# Mutating an antibody Fv against a bacterial DUF2442 domain-containing protein

Target (residues written without a prefix): MLKVKKVQPNRNLTLNVELSDGRVGAFDMKPFVNKGVFVVLHDYDNFKKVRPFLSGVVWDNGADLSADTISCGLLSPNFKHSQDRVTKF

Starting Fv (heavy chain H: and light chain L:, each numbered sequentially): VH: QVQLQQSGAELVRPGTSVKVSCKASGYTSASRYMEWIKQRPGQGLEWIGVISVSSGETNYNEKFRVKATLTADKSSSTAYMQLSSLTSDDSAVYFCARQLLFYWGQGTLVTVSA VL: DIVMTQAAPSVPVTPGESVSISCRSSKSFVDSNGDTQLFWFLQRPGQSPQVLIYRVSERHSGVPDRFSGSGSGTAFTLRISRVEAEDVGVYYCMQQYDDTYTFGSGTRLEIK

Predicted complex (target, then binder):
Amino acid sequence: MLKVKKVQPNRNLTLNVELSDGRVGAFDMKPFVNKGVFVVLHDYDNFKKVRPFLSGVVWDNGADLSADTISCGLLSPNFKHSQDRVTKF
Amino acid sequence: QVQLQQSGAELVRPGTSVKVSCKASGYTSASRYMEWIKQRPGQGLEWIGVISVSSGETNYNEKFRVKATLTADKSSSTAYMQLSSLTSDDSAVYFCARQLLFYWGQGTLVTVSA
Amino acid sequence: DIVMTQAAPSVPVTPGESVSISCRSSKSFVDSNGDTQLFWFLQRPGQSPQVLIYRVSERHSGVPDRFSGSGSGTAFTLRISRVEAEDVGVYYCMQQYDDTYTFGSGTRLEIK
Repeated sequence: MLKVKKVQPNRNLTLNVELSDGRVGAFDMKPFVNKGVFVVLHDYDNFKKVRPFLSGVVWDNGADLSADTISCGLLSPNFKHSQDRVTKF
Repeated sequence: QVQLQQSGAELVRPGTSVKVSCKASGYTSASRYMEWIKQRPGQGLEWIGVISVSSGETNYNEKFRVKATLTADKSSSTAYMQLSSLTSDDSAVYFCARQLLFYWGQGTLVTVSA
Repeated sequence: DIVMTQAAPSVPVTPGESVSISCRSSKSFVDSNGDTQLFWFLQRPGQSPQVLIYRVSERHSGVPDRFSGSGSGTAFTLRISRVEAEDVGVYYCMQQYDDTYTFGSGTRLEIK
């Protein structure tokens, strides 16, 4: 099962994420913070209070994102995967 | 504010199973996790486990992994806990809680009696 | 596994005075963001537990400022100033770590 292993909040309302399959990248929360339960996360004092929980992440107010949602939106995941696809020349 | 309504008291025999419910209502935060907590008469609190009512993902206190089975129905915002192979040690009040234990149900008394 | 210990099973207090309730953990439970998820609950007679303090020292909404939490590492304290009759009940500390929760054994506050 895919899991979020580490999450670090950034002041620009992105999350630096490490997934259990080795991917590392950023997830942009800005599209989410205008919607319902995520609206309070515009305030960085709320946004920074995030941690891995079950397979995803949770904030103190109980808002959550699944590992699948984070995986699908992960920006430019790098390190092991992108280097393996470089053309041989 | 979320309100948690639990099912009524149960009087059951040893060796049977019981299923208790917890329904969430009212406008709430995004919290999709339901926690379950045991309290024996005159005793302290024990965390049983958690379920995501949206995905069905669970995590259990290892002490309860065989005893308790957590399920949920997303469409009715209801979580369930089944307790199997009941003994007198299972006689307790069982609470559900939401938003990482910030909101609690009223408790369900389970009495296991021959 | 983290064990949460509340050494005093009960504490008597005279209304209007202050009291401190202690909680110790068997080891540190600081998460990857440097946060300590330490809670204090009150369970009044015949009621469900209610949260008073979270993140060691932050009061939950509606909790009077006469309740305060402190501590670090493995030792934590709930202080109740100007104790009132409605403060009677059992106080539990609780930790959250590694997707699990562990309660202390509870400390009963008794009015004398």

All structures and binding outcomes here are computed predictions rather than measurements.

## The surface around Arg51, Phe53 and Leu54

Q: L:Asp99, in CDR-L3, rests against the target's Phe53 and Leu54 and hydrogen-bonds to the Leu54 backbone. Were the binder to carry L:Asp99→Ser, how would it fare relative to the starting design?

A: Likely better, so this mutant becomes the incumbent, the best design so far. Serine keeps the same contacts, and L:Gln96 now reaches Phe53. A small neutral residue probably suits this hydrophobic patch better than a charged one.

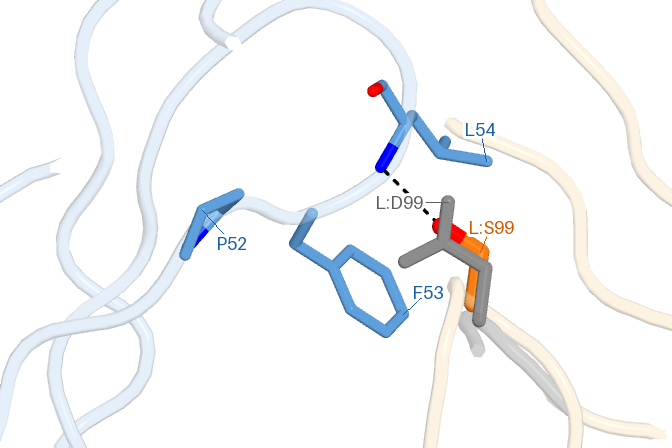
L:Asp99→Ser beside Phe53 and Leu54, with the old side chain gray, the new one orange and target residues blue. Dashes in these pictures mark polar contacts in a single prediction; the description keeps to bonds found in a majority of the models.

Q: H:Leu100, in CDR-H3, nestles against Phe53 and Val58. Can H:Leu100→Pro be regarded as beneficial for engaging the target?

A: No, it is predicted to be detrimental. Proline leaves both residues and touches Asp60 instead. Losing hydrophobic contact with Phe53 is a likely cost, and proline may also constrain the loop.

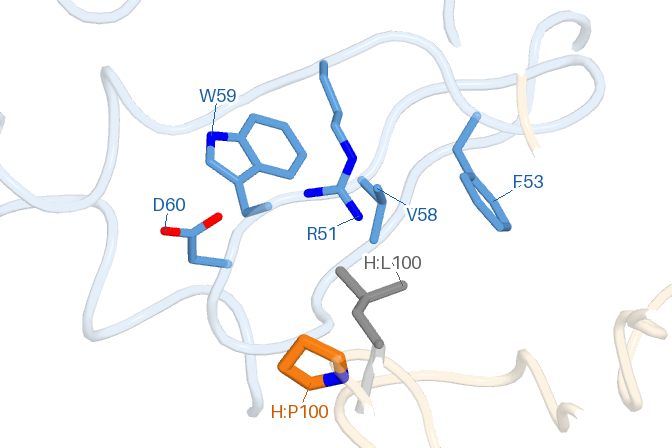
H:Leu100→Pro near Phe53, Val58 and Asp60.

Q: L:Gln96, in CDR-L3, hydrogen-bonds to Arg51 and touches Phe53. True or false: relative to the incumbent, L:Gln96→Trp would favor binding.

A: False; predicted binding is far worse. Tryptophan contacts Arg51, Phe53 and Val58, but the hydrogen bond disappears, H:Tyr33 loses Val58 and H:Val50 loses Phe53. The bulky ring seems to crowd its neighbors while depriving Arg51 of a polar partner.

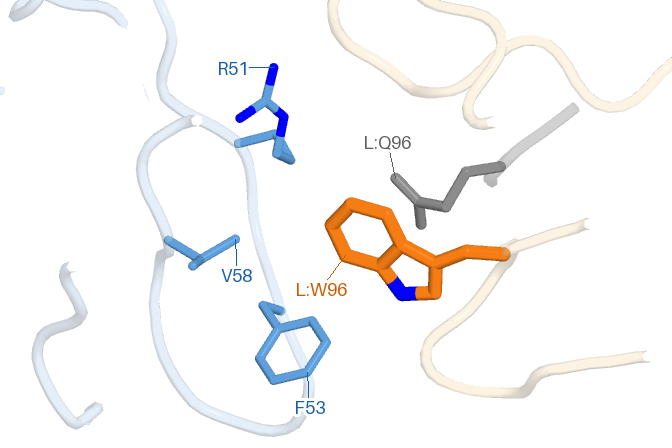
L:Gln96→Trp among Arg51, Phe53 and Val58.

Q: L:Ser99 touches Phe53 and Leu54 and bonds to the latter's backbone. How would L:Ser99→Lys fare against the incumbent?

A: Likely far worse. Lysine still meets Leu54, but loses Phe53 and the hydrogen bond, and the binder shifts position. Its charge lands near the target's Lys3, so repulsion probably adds to the damage.

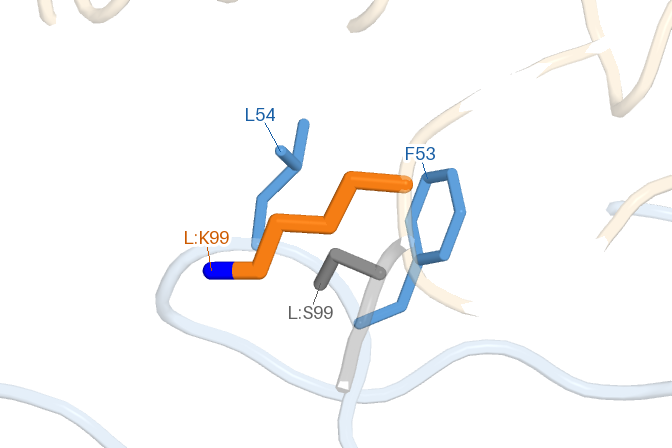
L:Ser99→Lys beside Phe53 and Leu54.

Q: H:Asn59, in CDR-H2, only grazes Leu54. Can H:Asn59→Phe be regarded as beneficial?

A: No, it is modeled as detrimental. The ring does settle against Leu54, so the contacts do not explain the decline.

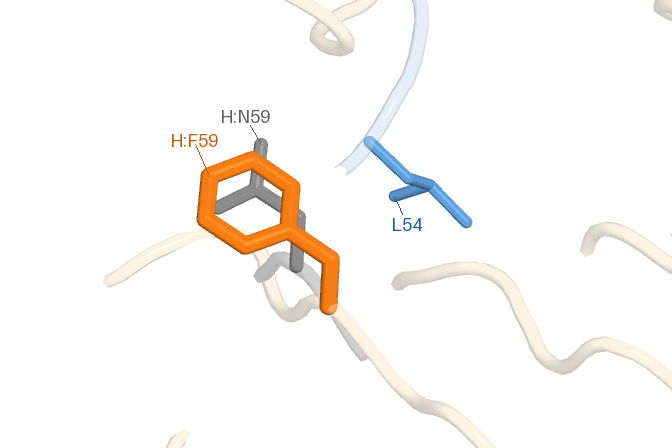
H:Asn59→Phe next to Leu54.

Q: L:Gln96 still bonds to Arg51 and leans on Phe53. True or false: L:Gln96→Glu would favor binding.

A: True, as predicted here, and this mutant becomes the incumbent. Glutamate keeps Phe53 and forms a salt bridge with Arg51, while L:Asp98 gains another with Lys3. Nearly the same shape as glutamine, it probably complements the arginine's charge without crowding.

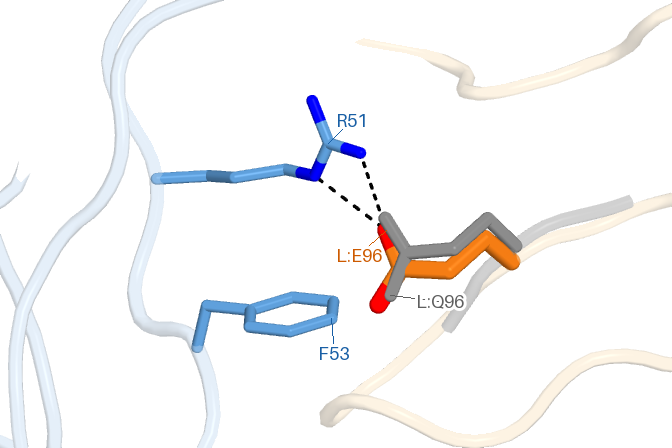
L:Gln96→Glu with Arg51 and Phe53.

Q: L:Asp31, in CDR-L1, makes only faint contact with Arg51. Were the binder to carry L:Asp31→Ser, how would it fare?

A: Likely on par with the incumbent, which stays. Serine makes no lasting target contact, and L:Arg55 gains a hydrogen bond to the Lys49 backbone. The aspartate appears too peripheral to matter much.

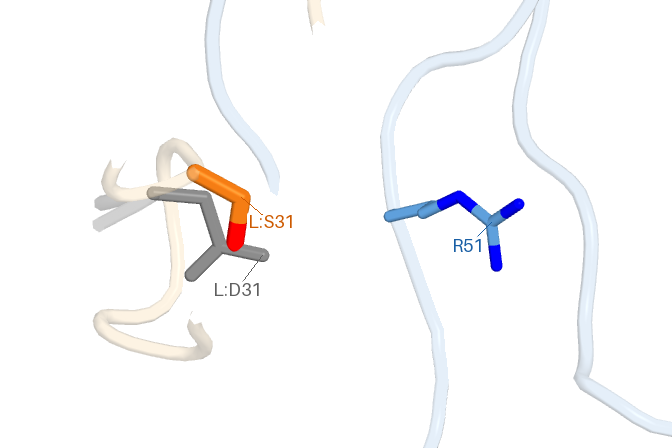
L:Asp31→Ser near Arg51.

## The stretch from Phe53 to Asp64

Q: H:Tyr33, in CDR-H1, lies across Phe53, Leu54, Val58 and Asp64, while H:Leu100 meets Phe53 and Val58. Is H:Tyr33→His/H:Leu100→Tyr beneficial for engagement?

A: No, it is predicted to be strongly detrimental. Histidine hydrogen-bonds to Asp64 but loses Val58, and the new tyrosine leaves its hydrophobic partners to bond with Arg51. Poorer coverage of the hydrophobic patch is a plausible cause, though neither mutation can be blamed alone.

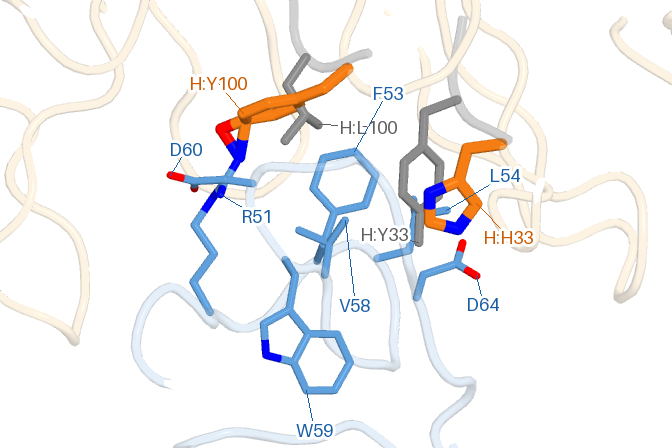
H:Tyr33→His/H:Leu100→Tyr around Arg51, Phe53, Val58 and Asp64.

Q: H:Ser31, in CDR-H1, sits against Gly62, and the framework residue L:Tyr54 brushes Asp60. True or false: H:Ser31→Asn/L:Tyr54→Asp would favor binding.

A: False; it is expected to disfavor binding. Asparagine only skims Gly62 and Asp64, and the new aspartate lies near the likewise negative Asp60. Looser packing, repulsion or both may be responsible.

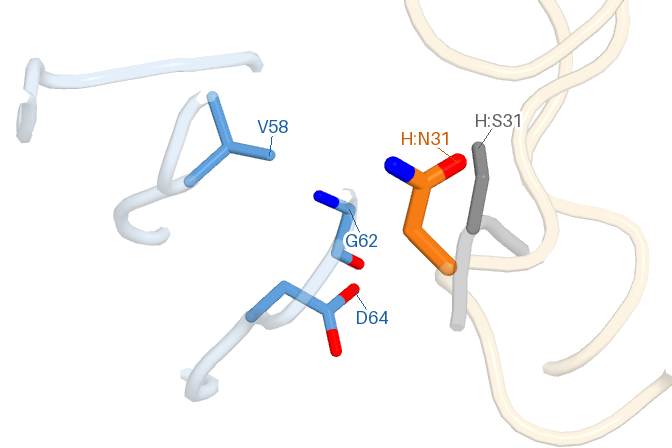
H:Ser31→Asn near Gly62 and Asp64.

Q: H:Glu57, in CDR-H2, lies along Leu54 and Ser55, hydrogen-bonding to the serine's backbone and side chain, while H:Ser31 contacts Gly62. How would H:Ser31→Thr/H:Glu57→Asp fare?

A: Likely far worse than the incumbent. Aspartate keeps only the side-chain bond to Ser55, threonine scarcely reaches Asn61 and Gly62, and L:Asp98 loses its bridge to Lys3. The shorter acid may lack the necessary reach, but the threonine could contribute too.

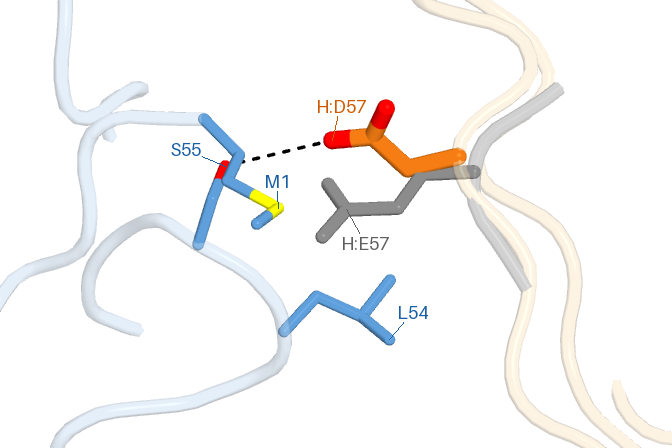
H:Glu57→Asp beside Leu54 and Ser55.

Q: H:Leu100 remains against Phe53 and Val58. Can H:Leu100→Ile be regarded as beneficial?

A: No, it is predicted to be inconsequential, and leucine stays. Isoleucine loses Val58 but holds Phe53, while H:Tyr33 gains a hydrogen bond to Asp64. Phe53 may be the more important partner at this position.

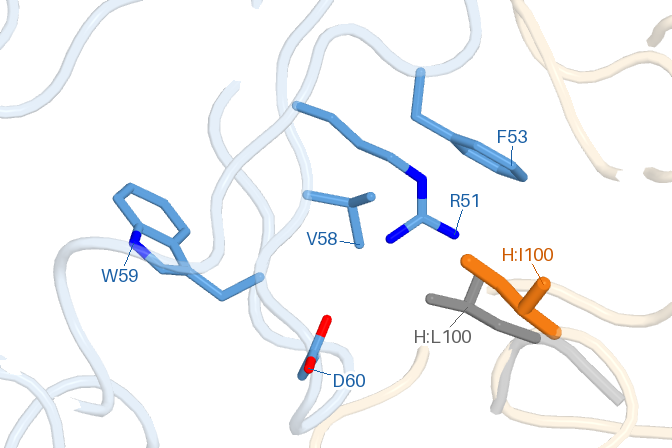
H:Leu100→Ile near Phe53 and Val58.

Q: True or false: H:Leu100→Val, which shortens the side chain touching Phe53 and Val58, would favor binding.

A: False; modeled binding is worse. Valine just brushes Arg51 and Val58, and seems too short to reach Phe53 as isoleucine does.

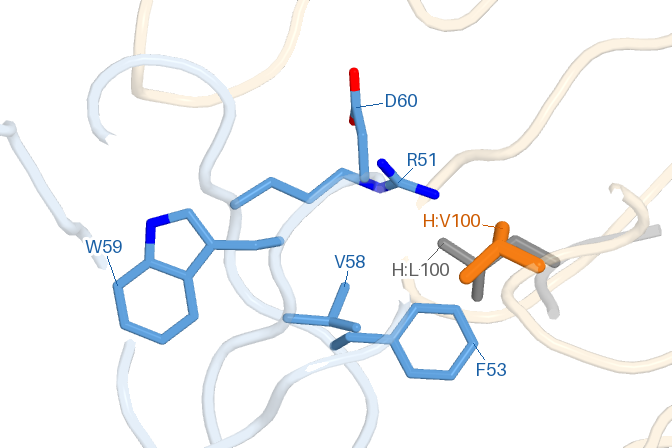
H:Leu100→Val near Arg51, Phe53 and Val58.

Q: H:Tyr33 spans Phe53, Leu54, Val58 and Asp64, and L:Asn33, in CDR-L1, touches Pro9. Were the binder to carry H:Tyr33→His/L:Asn33→Asp, how would it fare?

A: Likely worse than the incumbent. The binder shifts, histidine bonds to Asp64 but loses Leu54 and Val58, and the new aspartate approaches Asp60. Reduced hydrophobic contact and charge repulsion are both plausible, and this mutant cannot separate them.

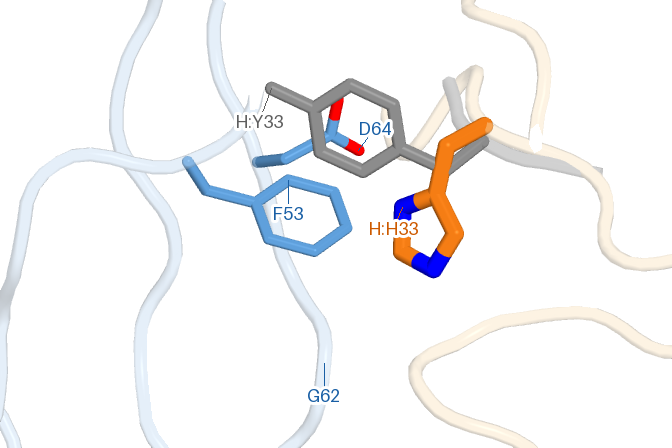
H:Tyr33→His near Phe53 and Asp64, with the old binder overlaid on the new pose.

Q: H:Glu57 contacts Leu54 and bonds to Ser55, while L:Asp98, in CDR-L3, pairs with Lys3. Is H:Glu57→Ile/L:Asp98→Ala beneficial?

A: No, the computed effect is detrimental. Isoleucine retains only Leu54, and alanine has no stable partner. Neither side chain can hydrogen-bond or pair with a charge, which probably explains their combined cost.

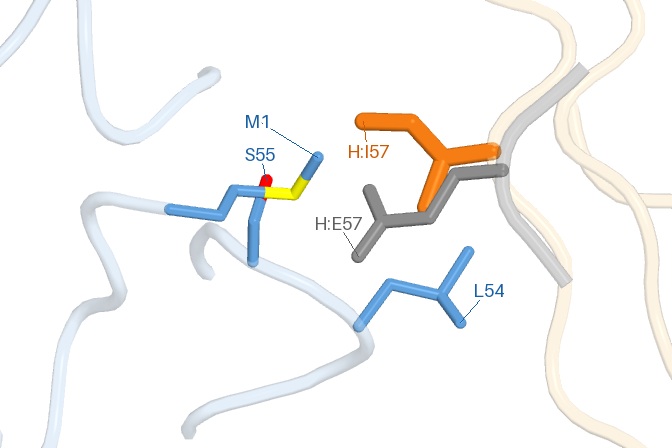
H:Glu57→Ile beside Leu54 and Ser55.

Q: H:Leu100 meets Phe53 and Val58, and L:Glu96 touches Phe53 while bridging to Arg51. True or false: H:Leu100→Met/L:Glu96→Ile would favor binding.

A: False; it is predicted to disfavor binding. Methionine lies against Arg51 instead, and isoleucine makes no sustained contact. The decline probably reflects losing both the salt bridge and these positions' hold on Phe53.

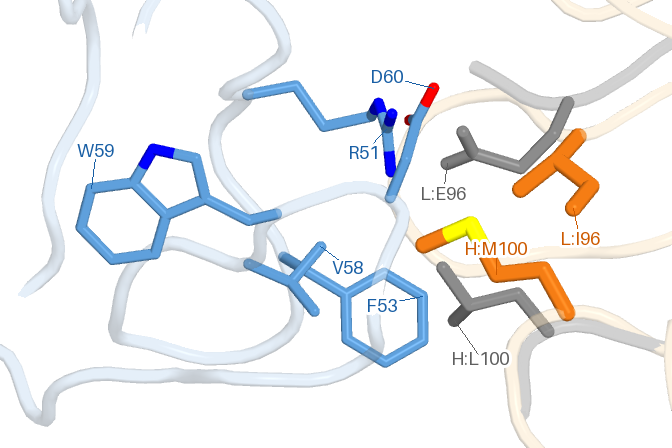
H:Leu100→Met/L:Glu96→Ile around Arg51, Phe53 and Val58.

## Asp64 and its neighbors

Q: H:Tyr33 covers Phe53, Leu54, Val58 and Asp64, whereas H:Ser52, in CDR-H2, hardly reaches Leu54. How would H:Tyr33→Phe/H:Ser52→His fare?

A: Likely better, and this mutant becomes the incumbent. Phenylalanine preserves the tyrosine's contacts, histidine adds a hydrogen bond to Asp64, and H:Ala30 gains Asn61. A new polar partner alongside intact aromatic packing may explain the gain, though neither mutation is tested alone.

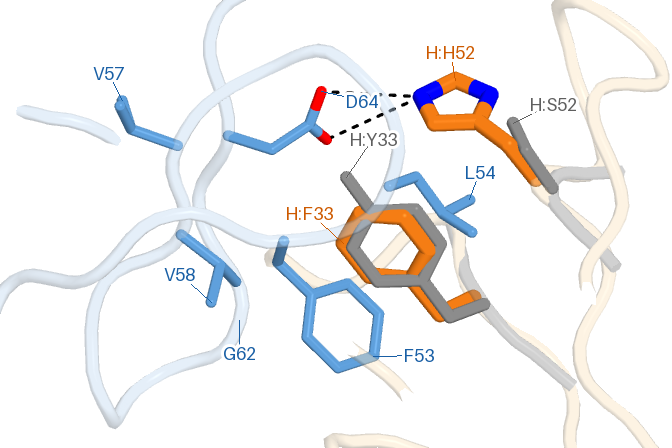
H:Tyr33→Phe/H:Ser52→His with Phe53, Leu54, Val58 and Asp64.

Q: In this incumbent, H:Leu100 still rests on Phe53 and Val58. Can H:Leu100→Tyr be regarded as beneficial?

A: No, it is modeled as inconsequential, so leucine remains. Tyrosine keeps both partners, adds Asp60 and Gly62, and bonds to the Trp59 backbone, while H:Gln99 loses Asn61. Unlike in the earlier double mutant, it stays on Phe53, which may be why it is tolerated; the extra contacts bring no clear advantage.

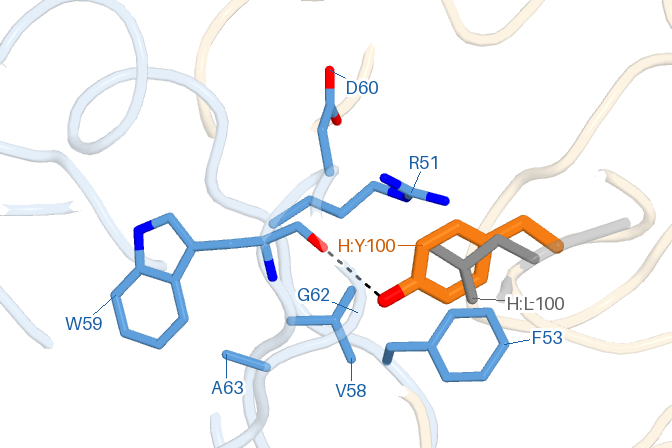
H:Leu100→Tyr among Phe53, Val58, Trp59, Asp60 and Gly62.

Q: H:His52 hydrogen-bonds to Asp64, and L:Asp98 bridges to Lys3. True or false: H:His52→Asp/L:Asp98→Ser would favor binding.

A: False; predicted binding is far worse. Both interactions vanish, the new aspartate merely grazes Leu54, and H:Ala30 and H:Ser31 lose contacts along Asn61 to Ala63. An acid is presumably a poor partner for Asp64, but the lost salt bridge may matter as well.

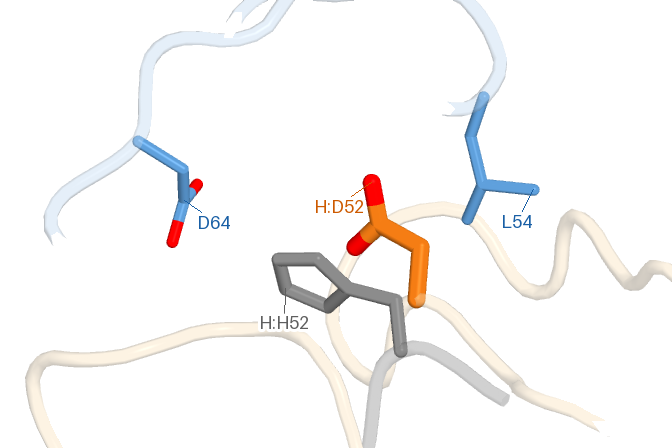
H:His52→Asp near Leu54 and Asp64.

## The whole interface

The best design carries H:Tyr33→Phe/H:Ser52→His/L:Gln96→Glu/L:Asp99→Ser. It is predicted to bind far better than the starting Fv, and its interface is modeled with confidence.

Final Fv: VH: QVQLQQSGAELVRPGTSVKVSCKASGYTSASRFMEWIKQRPGQGLEWIGVIHVSSGETNYNEKFRVKATLTADKSSSTAYMQLSSLTSDDSAVYFCARQLLFYWGQGTLVTVSA VL: DIVMTQAAPSVPVTPGESVSISCRSSKSFVDSNGDTQLFWFLQRPGQSPQVLIYRVSERHSGVPDRFSGSGSGTAFTLRISRVEAEDVGVYYCMQEYDSTYTFGSGTRLEIK

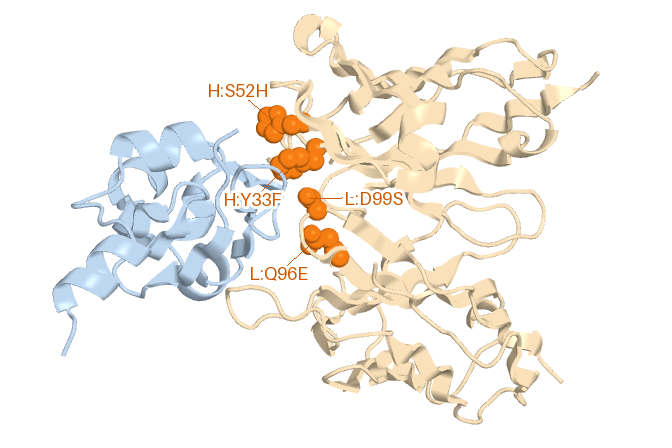
The final complex, with the target pale blue, the binder pale orange and the mutated side chains as orange spheres.

The predictions favor a binder that covers Phe53, Leu54 and Val58 with hydrophobic side chains. H:33 suits phenylalanine or tyrosine, and H:100 needs to reach Phe53, as leucine, isoleucine and, in one setting, tyrosine do. At L:99, a small neutral residue that bonds to the Leu54 backbone is preferred.

Around that patch, they favor matched polar partners, most clearly L:Glu96 for Arg51. Paired mutations also point to H:His52 for Asp64, H:Glu57 for Ser55 and L:Asp98 for Lys3.

They disfavor tryptophan at L:96, lysine at L:99, phenylalanine at H:59, and proline or valine at H:100. Histidine at H:33 and new acids near Asp60 or Asp64 also look unfavorable, although that evidence comes only from double mutants.